User: The target is the UPF0102 protein LiPW39_27, from the Patescibacteria group. What site does it offer my minibinder?

Target sequence: MPSEKRQFGDMGEERAVKFLEQKGYCVLDRNYRLKWGEIDIVAAKTSLLLGKIKEIIFVEVKAIDGFGSDGDLSLAAQNVHWRKQQRLIRAAKTYLAQKKISPEIPWRIDVMLVVFNPASGLAKIEHLENAVWGK

Starting binder sequence: GVEEVQREIRRLLAEFRERLDEIYERIRTRKLTDEERARFAGDYIGLAFLHVILAVQFPRGIFDERALRRIARILRRFIREADRTIRQIQ

Folding the sequences together gives this model.
């Protein structure tokens, strides 16, 4: 069994994927990893008629148990600092180059916050669109 | 009473959301250096996470009046922090 922290991250990512799909995004990749960074989810908006990619969305998922003492500490530790923001930007650009995505296709980096309520089994999700700037 | 403080907490959560939306709008629309924009984005993300945590904790708990008043004080502190951030983004 994975550790409790890894299990929350996996569950958070799963909830984020379902949320994005309900919003009409198509999930292209998950857990895109490089030696220097990673992207949790890569999603796209596509044209309805042609299936062409209209926008690429790179998503960082932050998930916690909203009721544990680890949840409170994780919140303080999980701020997306300058160094993390720079790694996300670099990883996104690497993805676009490796997948040969046209530079004319717009892209952005979003943060999704997933806070679990283990008593109810529900999660509260906050989707912070375009939350990483300076690309 | 308990119900009065619960109503105040709901109001404070809504006010906090309004400040978060204002911070986001200013980061998006104001002339900032790349360094300034990244700093304020980090502040915004941190405050948004605190809002989500409080929004989850409040409706779930069985809180006495003292605990509810503590939650309200925490919300007021974070609203003041959000207001300071707003003032920094001219």
């Amino acid at each position: 069994m994975p550790s409790e922290k890894r299990q929350f991250g996996d569950m958070g990512e799963e909830r984020a994927v379902k949320f994005l799909e309900q919003k009409g995004y198509c999930v292209l990749d998950r857990n895109y990893r490089l030696k220097w960074g990673e992207i949790d989810i890569v999603a796209a908006k596509t044209s309805l008629l042609l299936g062409k990619i209209k926008e690429i969305i790179f998503v960082e998922v932050k998930a916690i148990d909203g009721f544990g003492s680890d949840g409170d500490l994780s919140l303080a530790a999980q701020n997306v600092h300058w160094r993390k923001q720079q790694r996300l930007i670099r990883a996104a650009k690497t993805y676009l180059a490796q997948k040969k995505i046209s530079p004319e296709i717009p892209w952005r980096i979003d943060v999704m916050l997933v806070v679990f309520n283990p008593a109810s089994g529900l999660a509260k999700i906050e989707h912070l669109e375009n939350a990483v700037w300076g690309k | 009473g308990v119900e009065e403080v619960q109503r105040e907490i709901r109001r404070l959560l809504a006010e906090f959301r309004e400040r978060l939306d204002e911070i986001y709008e200013r980061i998006r629309t104001r002339k900032l250096t790349d360094e300034e924009r990244a700093r304020f984005a980090g502040d915004y993300i941190g405050l948004a996470f605190l809002h989500v945590i409080l929004a989850v904790q409040f409706p779930r708990g069985i809180f006495d009046e003292r605990a509810l008043r503590r939650i309200a004080r925490i919300l007021r502190r974070f609203i003041r922090e959000a207001d300071r951030t707003i003032r920094q983004i001219q």

Advisor: The site spans several strands and the neighbouring helices and loops, mixing hydrophobic side chains with polar and charged ones. Every complex discussed here is a computed model, and every outcome is a prediction rather than a measurement.

User: How does a candidate with F49N fare?

Advisor: Binder Phe49 sits in helix 2, but the starting design has no reliable placement on the target, so its contacts are unknown. Predicted affinity decreases. The candidate cannot be placed reliably either, leaving the loss unexplained. The start remains the working design, on which the next mutation is made.

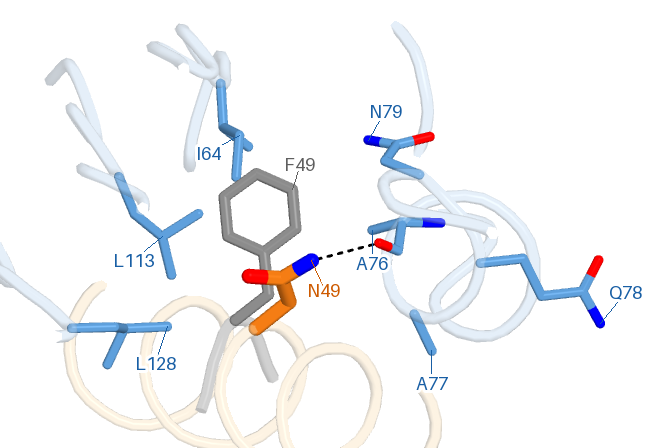
F49N near target Ile64, Ala76 and Leu113, with the old side chain gray, the new one orange and target residues blue. In every panel, a dashed line is a polar contact in that particular model; the text goes by what most predictions agree on, which may be fewer bonds.

User: What about R60A?

Advisor: Binder Arg60, further along helix 2, likewise has no assignable contacts. Predicted affinity rises sharply. The binder now adopts a well-defined position, with Ala60 against target Phe67. Removing a long, charged side chain probably lets the helix settle beside this loop. R60A enters the working design.

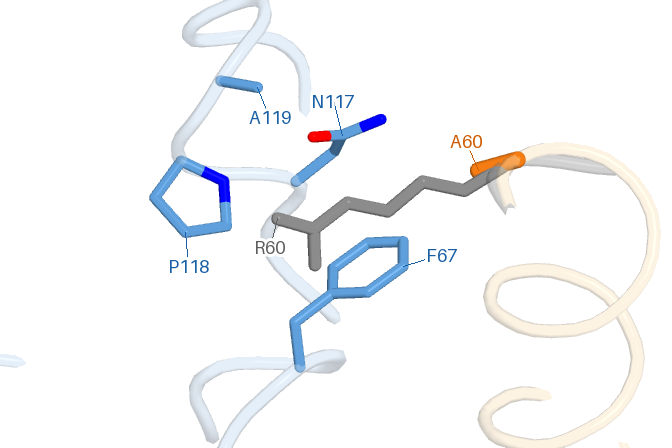
R60A beside target Phe67 and Asn117.

User: What does I53F do?

Advisor: Binder Ile53, in helix 2, rests against target Ile64, Leu73 and Val115. The mutation is expected to reduce affinity. Phenylalanine trades Val115 for Gly66, and binder Tyr44 loses target Leu128, suggesting that the ring is bulky enough to shift the helix. Ile53 stays.

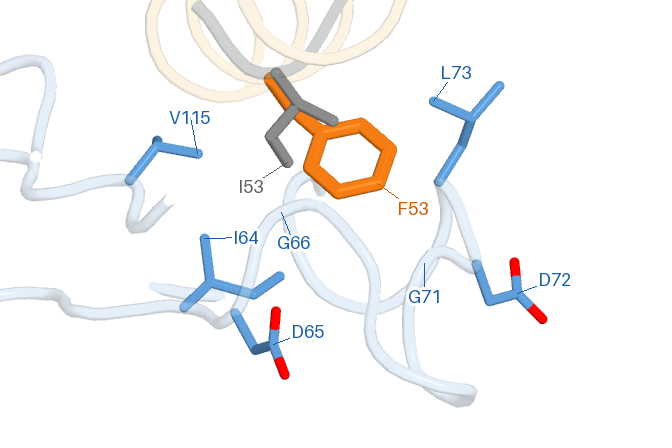
I53F among target Ile64, Gly66, Leu73 and Val115.

User: And F49Y?

Advisor: In the working design, binder Phe49 nestles among target Lys62, Ile64, Ala76, Leu113 and Val115. There is a large predicted loss. The candidate has no dependable binding position; perhaps a hydroxyl on the tip of the rigid ring cannot be accommodated here. Phe49 is kept.

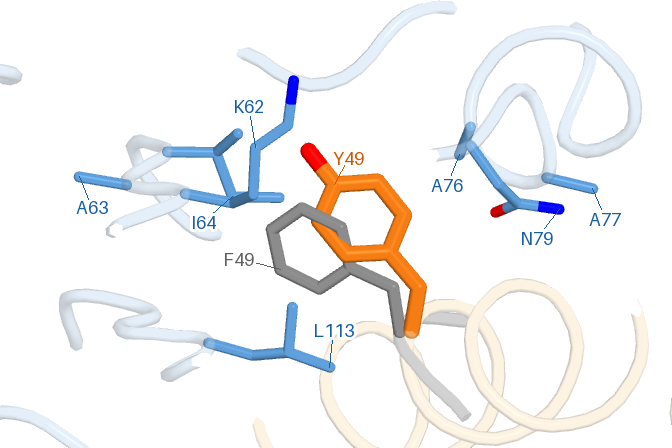
F49Y with target Lys62, Ile64, Ala76 and Leu113.

User: How does V52K compare?

Advisor: Binder Val52, in helix 2, touches Val115, Lys124 and Glu126 on the target's strands. Predicted affinity falls steeply, and the binder's placement becomes uncertain. Although Glu126 offers an opposite charge, lysine would probably be partly buried beside Val115 and repelled by Lys124. Val52 remains.

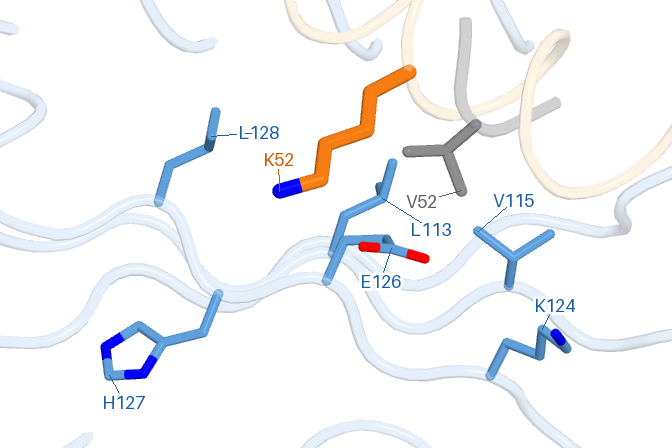
V52K facing target Val115, Lys124 and Glu126.

User: What happens with I45M?

Advisor: Binder Ile45, in helix 2, sits in a hydrophobic patch of target Val80, Val111, Leu128 and Ala131. Predicted affinity decreases greatly. No trustworthy complex emerges to show the new contacts. Methionine is also hydrophobic, so isoleucine's compact, branched shape may be what matters. The mutation is dropped.

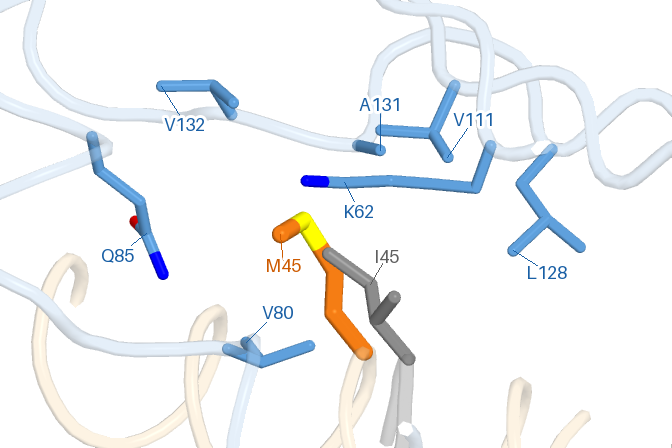
I45M amid target Val80, Val111, Leu128 and Ala131.

User: What is the prediction for Q57F?

Advisor: Binder Gln57, in helix 2, hydrogen bonds to the backbone of target Gly66. The result is a predicted loss. Phenylalanine lies against target Gly66, Phe67 and Pro118, but that packing apparently does not repay the lost hydrogen bond. Gln57 is retained.

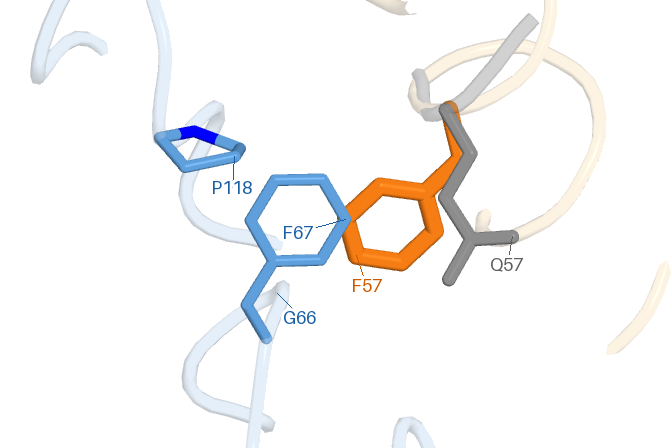
Q57F alongside target Gly66, Phe67 and Pro118.

User: How about L50M?

Advisor: Binder Leu50, in helix 2, meets the target's helical residues Leu73, Ala76 and Ala77. This mutation is expected to enhance affinity substantially. Methionine keeps only Ala77, so the contacts alone do not explain the gain. Its flexible, unbranched chain may relieve crowding. L50M joins R60A in the working design.

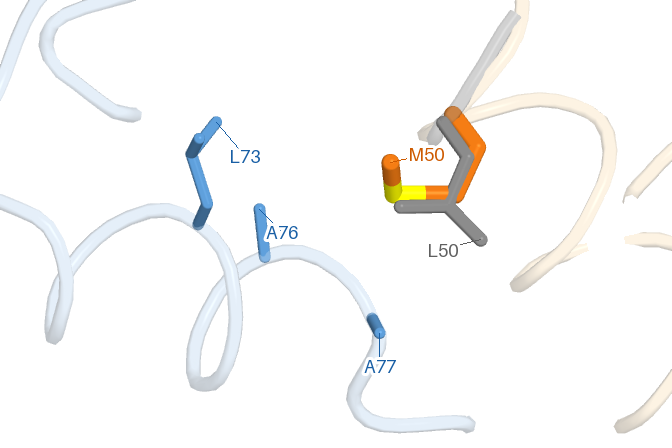
L50M next to target Leu73, Ala76 and Ala77.

User: What comes of P59E?

Advisor: Binder Pro59, in helix 2, makes no consistent contact with the target. Predicted affinity increases. Glutamate forms a salt bridge with target Lys124. Elsewhere, binder Tyr24 gains a hydrogen bond to the backbone of target Asn130, while binder Val56 loses target Phe67. The charge pair likely helps, and replacing proline may also steady the helix. P59E is carried forward.

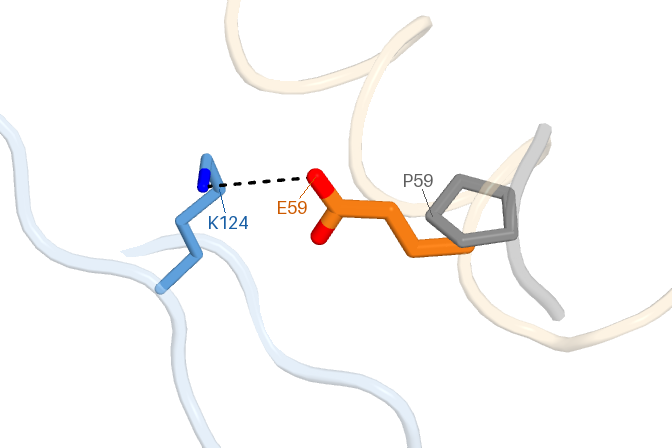
P59E with target Lys124.

User: And a candidate with A60G?

Advisor: Binder Ala60 leans on target Phe67. Predicted affinity is about the same. Glycine gives up that contact and only grazes target Asn117, suggesting that the earlier gain owes more to removing arginine than to alanine's packing. The working design keeps Ala60.

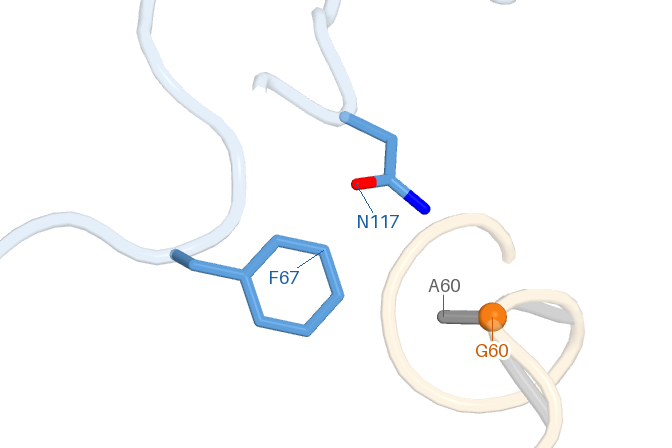
A60G near target Phe67 and Asn117.

User: What does I53S change?

Advisor: Binder Ile53 still contacts target Ile64, Leu73 and Val115. Predicted affinity falls. Serine hardly reaches them, and binder Met50 loses target Ala77. A small polar side chain probably underfills this hydrophobic space, whereas phenylalanine seems to overfill it. Ile53 stays.

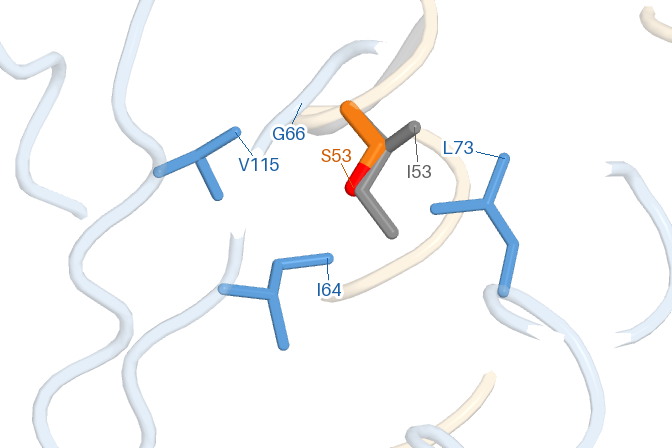
I53S facing target Ile64, Leu73 and Val115.

User: How does G42L fare?

Advisor: Binder Gly42, in helix 2, lightly brushes target Asn79, Val80 and Gln85. The predicted loss is large. Leucine presses on target Trp82 and Gln85, but the backbone of binder Ala38 loses its hydrogen bond to Gln85. Binder Tyr24 also loses its bond to target Asn130 and its contact with Trp133. The added bulk likely wedges the proteins apart, so Gly42 remains.

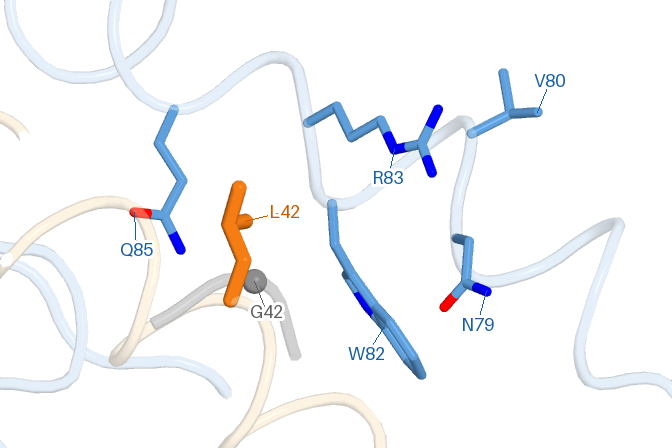
G42L among target Asn79, Val80, Trp82 and Gln85.

User: What about I53V?

Advisor: Binder Ile53 spans target Ile64, Leu73 and Val115. Predicted affinity holds roughly steady. Valine retains Leu73 and Val115 while its neighbours rearrange: binder Leu47 gains target Leu75, binder Phe49 trades Ala76 for Gln78, binder Met50 trades Ala77 for Leu73, and binder Ala60 leaves Phe67. A medium-sized, branched hydrophobic residue seems sufficient. The working design is unchanged.

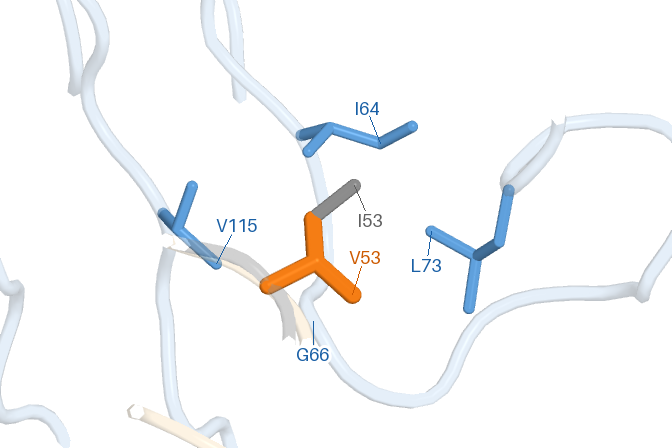
I53V beside target Ile64, Leu73 and Val115.

User: What is expected of A41I?

Advisor: Binder Ala41, in helix 2, lies against Trp133 in a target loop. Predicted affinity decreases. Isoleucine keeps Trp133 and adds target Gln85, but binder Tyr24 and Ile27 both lose Trp133, and binder Ile45 loses target Ala131. Alanine probably leaves room for helix 1 to close around the tryptophan, and it is kept.

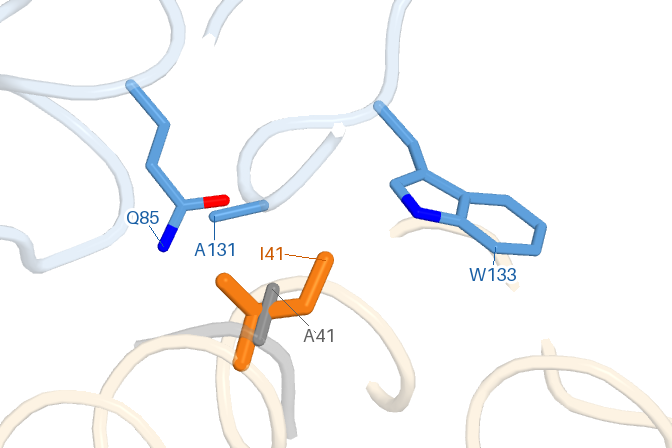
A41I near target Gln85, Ala131 and Trp133.

User: How does F49Q compare?

Advisor: Binder Phe49 is surrounded by target Lys62, Ile64, Ala76, Leu113 and Val115. There is essentially no predicted change. Glutamine keeps only Ile64. Meanwhile, binder Met50 moves from target Ala77 to Leu73, binder Ile53 moves from Leu73 to Gly66, and binder Arg77 hydrogen bonds to the backbone of Leu73.

These adjustments may offset the lost packing. Flexible glutamine might adapt where shorter asparagine and rigid tyrosine cannot, though those mutations belong to earlier working designs. Phe49 stays.

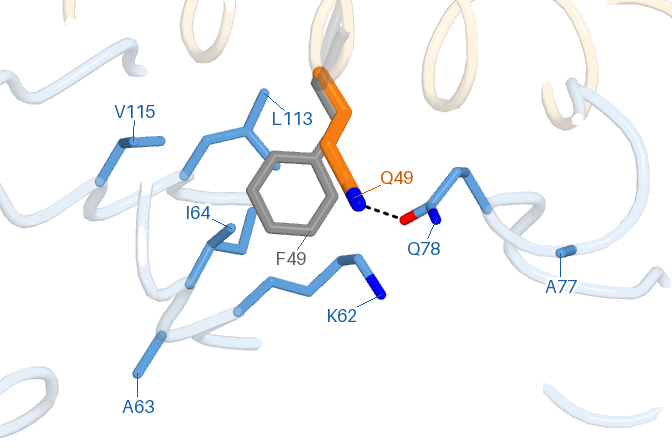
F49Q amid target Lys62, Ile64, Leu113 and Val115.

User: And D43E?

Advisor: Binder Asp43, in helix 2, hydrogen bonds to target Asn79. Predicted affinity hardly moves. The longer glutamate only skims Asn79, so that bond probably contributes little, as is common when water can substitute. Asp43 is retained.

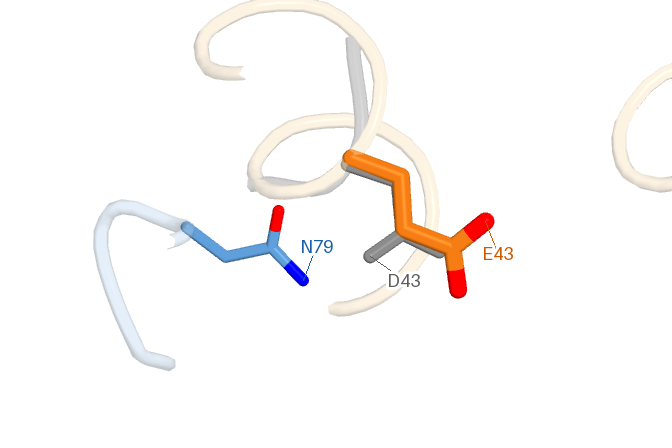
D43E next to target Asn79.

User: What happens with V52L?

Advisor: Binder Val52 rests on target Val115, Lys124 and Glu126. Affinity is expected to stay similar. Leucine exchanges Glu126 for Leu113. Binder Glu59 gains packing against target Lys124 as binder Ala55 loses it, and binder Val56 leaves target Asn117. These shifts appear to cancel, and the mutation is not adopted.

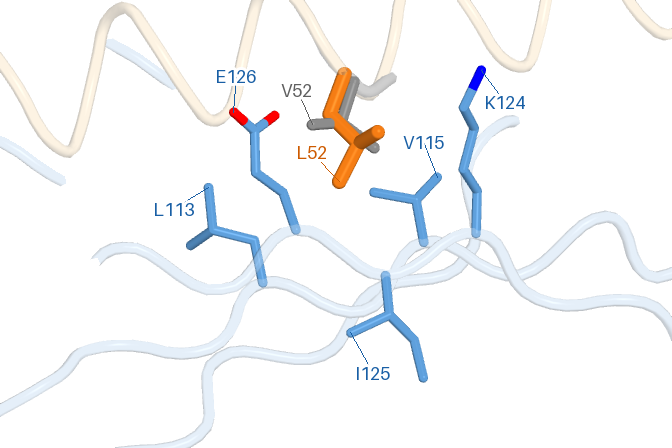
V52L with target Leu113, Val115, Lys124 and Glu126.

User: And V52I at the same position?

Advisor: Binder Val52 again starts against target Val115, Lys124 and Glu126. Predicted affinity remains about level. Isoleucine keeps those contacts and adds target Leu113 and Ile125, while binder Val56 loses target Asn117. This position seems to tolerate extra hydrophobic bulk, though not lysine's long, charged chain. Val52 remains.

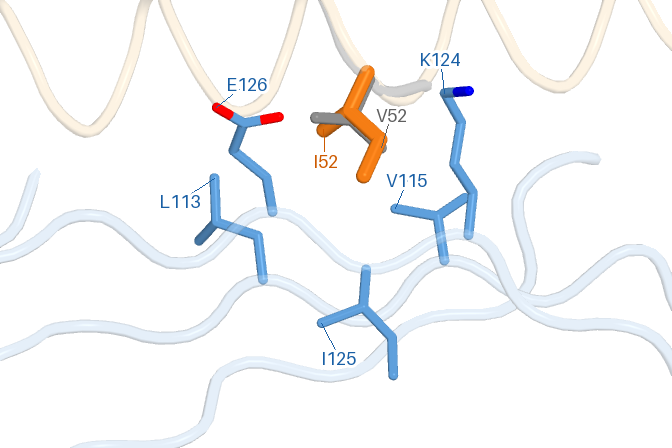
V52I alongside target Leu113, Val115, Lys124, Ile125 and Glu126.

User: What does Y44R do?

Advisor: Binder Tyr44, in helix 2, touches target Leu128. Predicted affinity is largely unchanged. Arginine also meets Leu128, plausibly through the hydrocarbon part of its side chain. Binder Tyr24 loses its hydrogen bonds to the backbone of target Glu129 and Asn130 and rests against Asn130 instead, so those bonds may be dispensable. Tyr44 is kept.

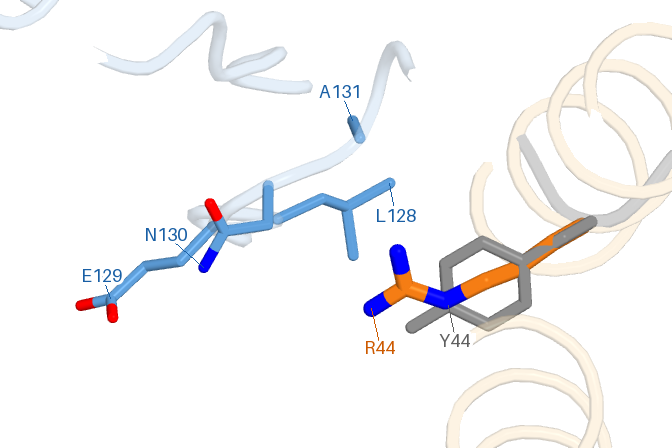
Y44R near target Leu128, Glu129 and Asn130.

User: Which design comes out best overall?

Advisor: The working design carrying R60A, L50M and P59E does, with a large predicted gain over the start and a confidently modelled interface.

Its sequence is: GVEEVQREIRRLLAEFRERLDEIYERIRTRKLTDEERARFAGDYIGLAFMHVILAVQFEAGIFDERALRRIARILRRFIREADRTIRQIQ

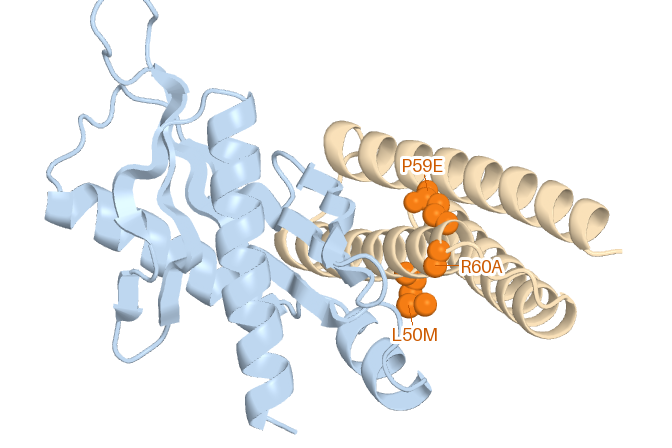
The whole final complex, with the target pale blue, the binder pale orange and the side chains changed by L50M, P59E and R60A as orange spheres.

User: What does this target want from a binder?

Advisor: The predictions favor a hydrophobic face on helix 2, sized to fit the target's strands and their surroundings. Binder position 45 prefers isoleucine against target Val80, Val111, Leu128 and Ala131. Near target Val115, position 52 accepts valine, leucine or isoleucine, and position 53 accepts isoleucine or valine. Binder Phe49 packs broadly, though glutamine can replace it, and methionine is favored over leucine at 50. Small residues suit the close approaches: alanine at 41, glycine at 42, and either at 60.

Around that core, the predictions favor binder Gln57 bonding to the backbone of target Gly66, and binder Glu59 pairing with target Lys124. Binder positions 43 and 44 tolerate the replacements tried. The model also places binder Tyr24 and Ile27 on target Trp133, and pairs binder Arg17 and Arg70 with target Glu126 and Asp70, respectively, although no candidate mutates those positions.

The predicted losses argue against bulk at binder positions 41 and 42, methionine at 45, tyrosine or asparagine at 49, lysine at 52, and phenylalanine or serine at 53. Arginine at 60 is also disfavored. Overall, the predictions favor side chains that fit their space over those that simply touch more of the target.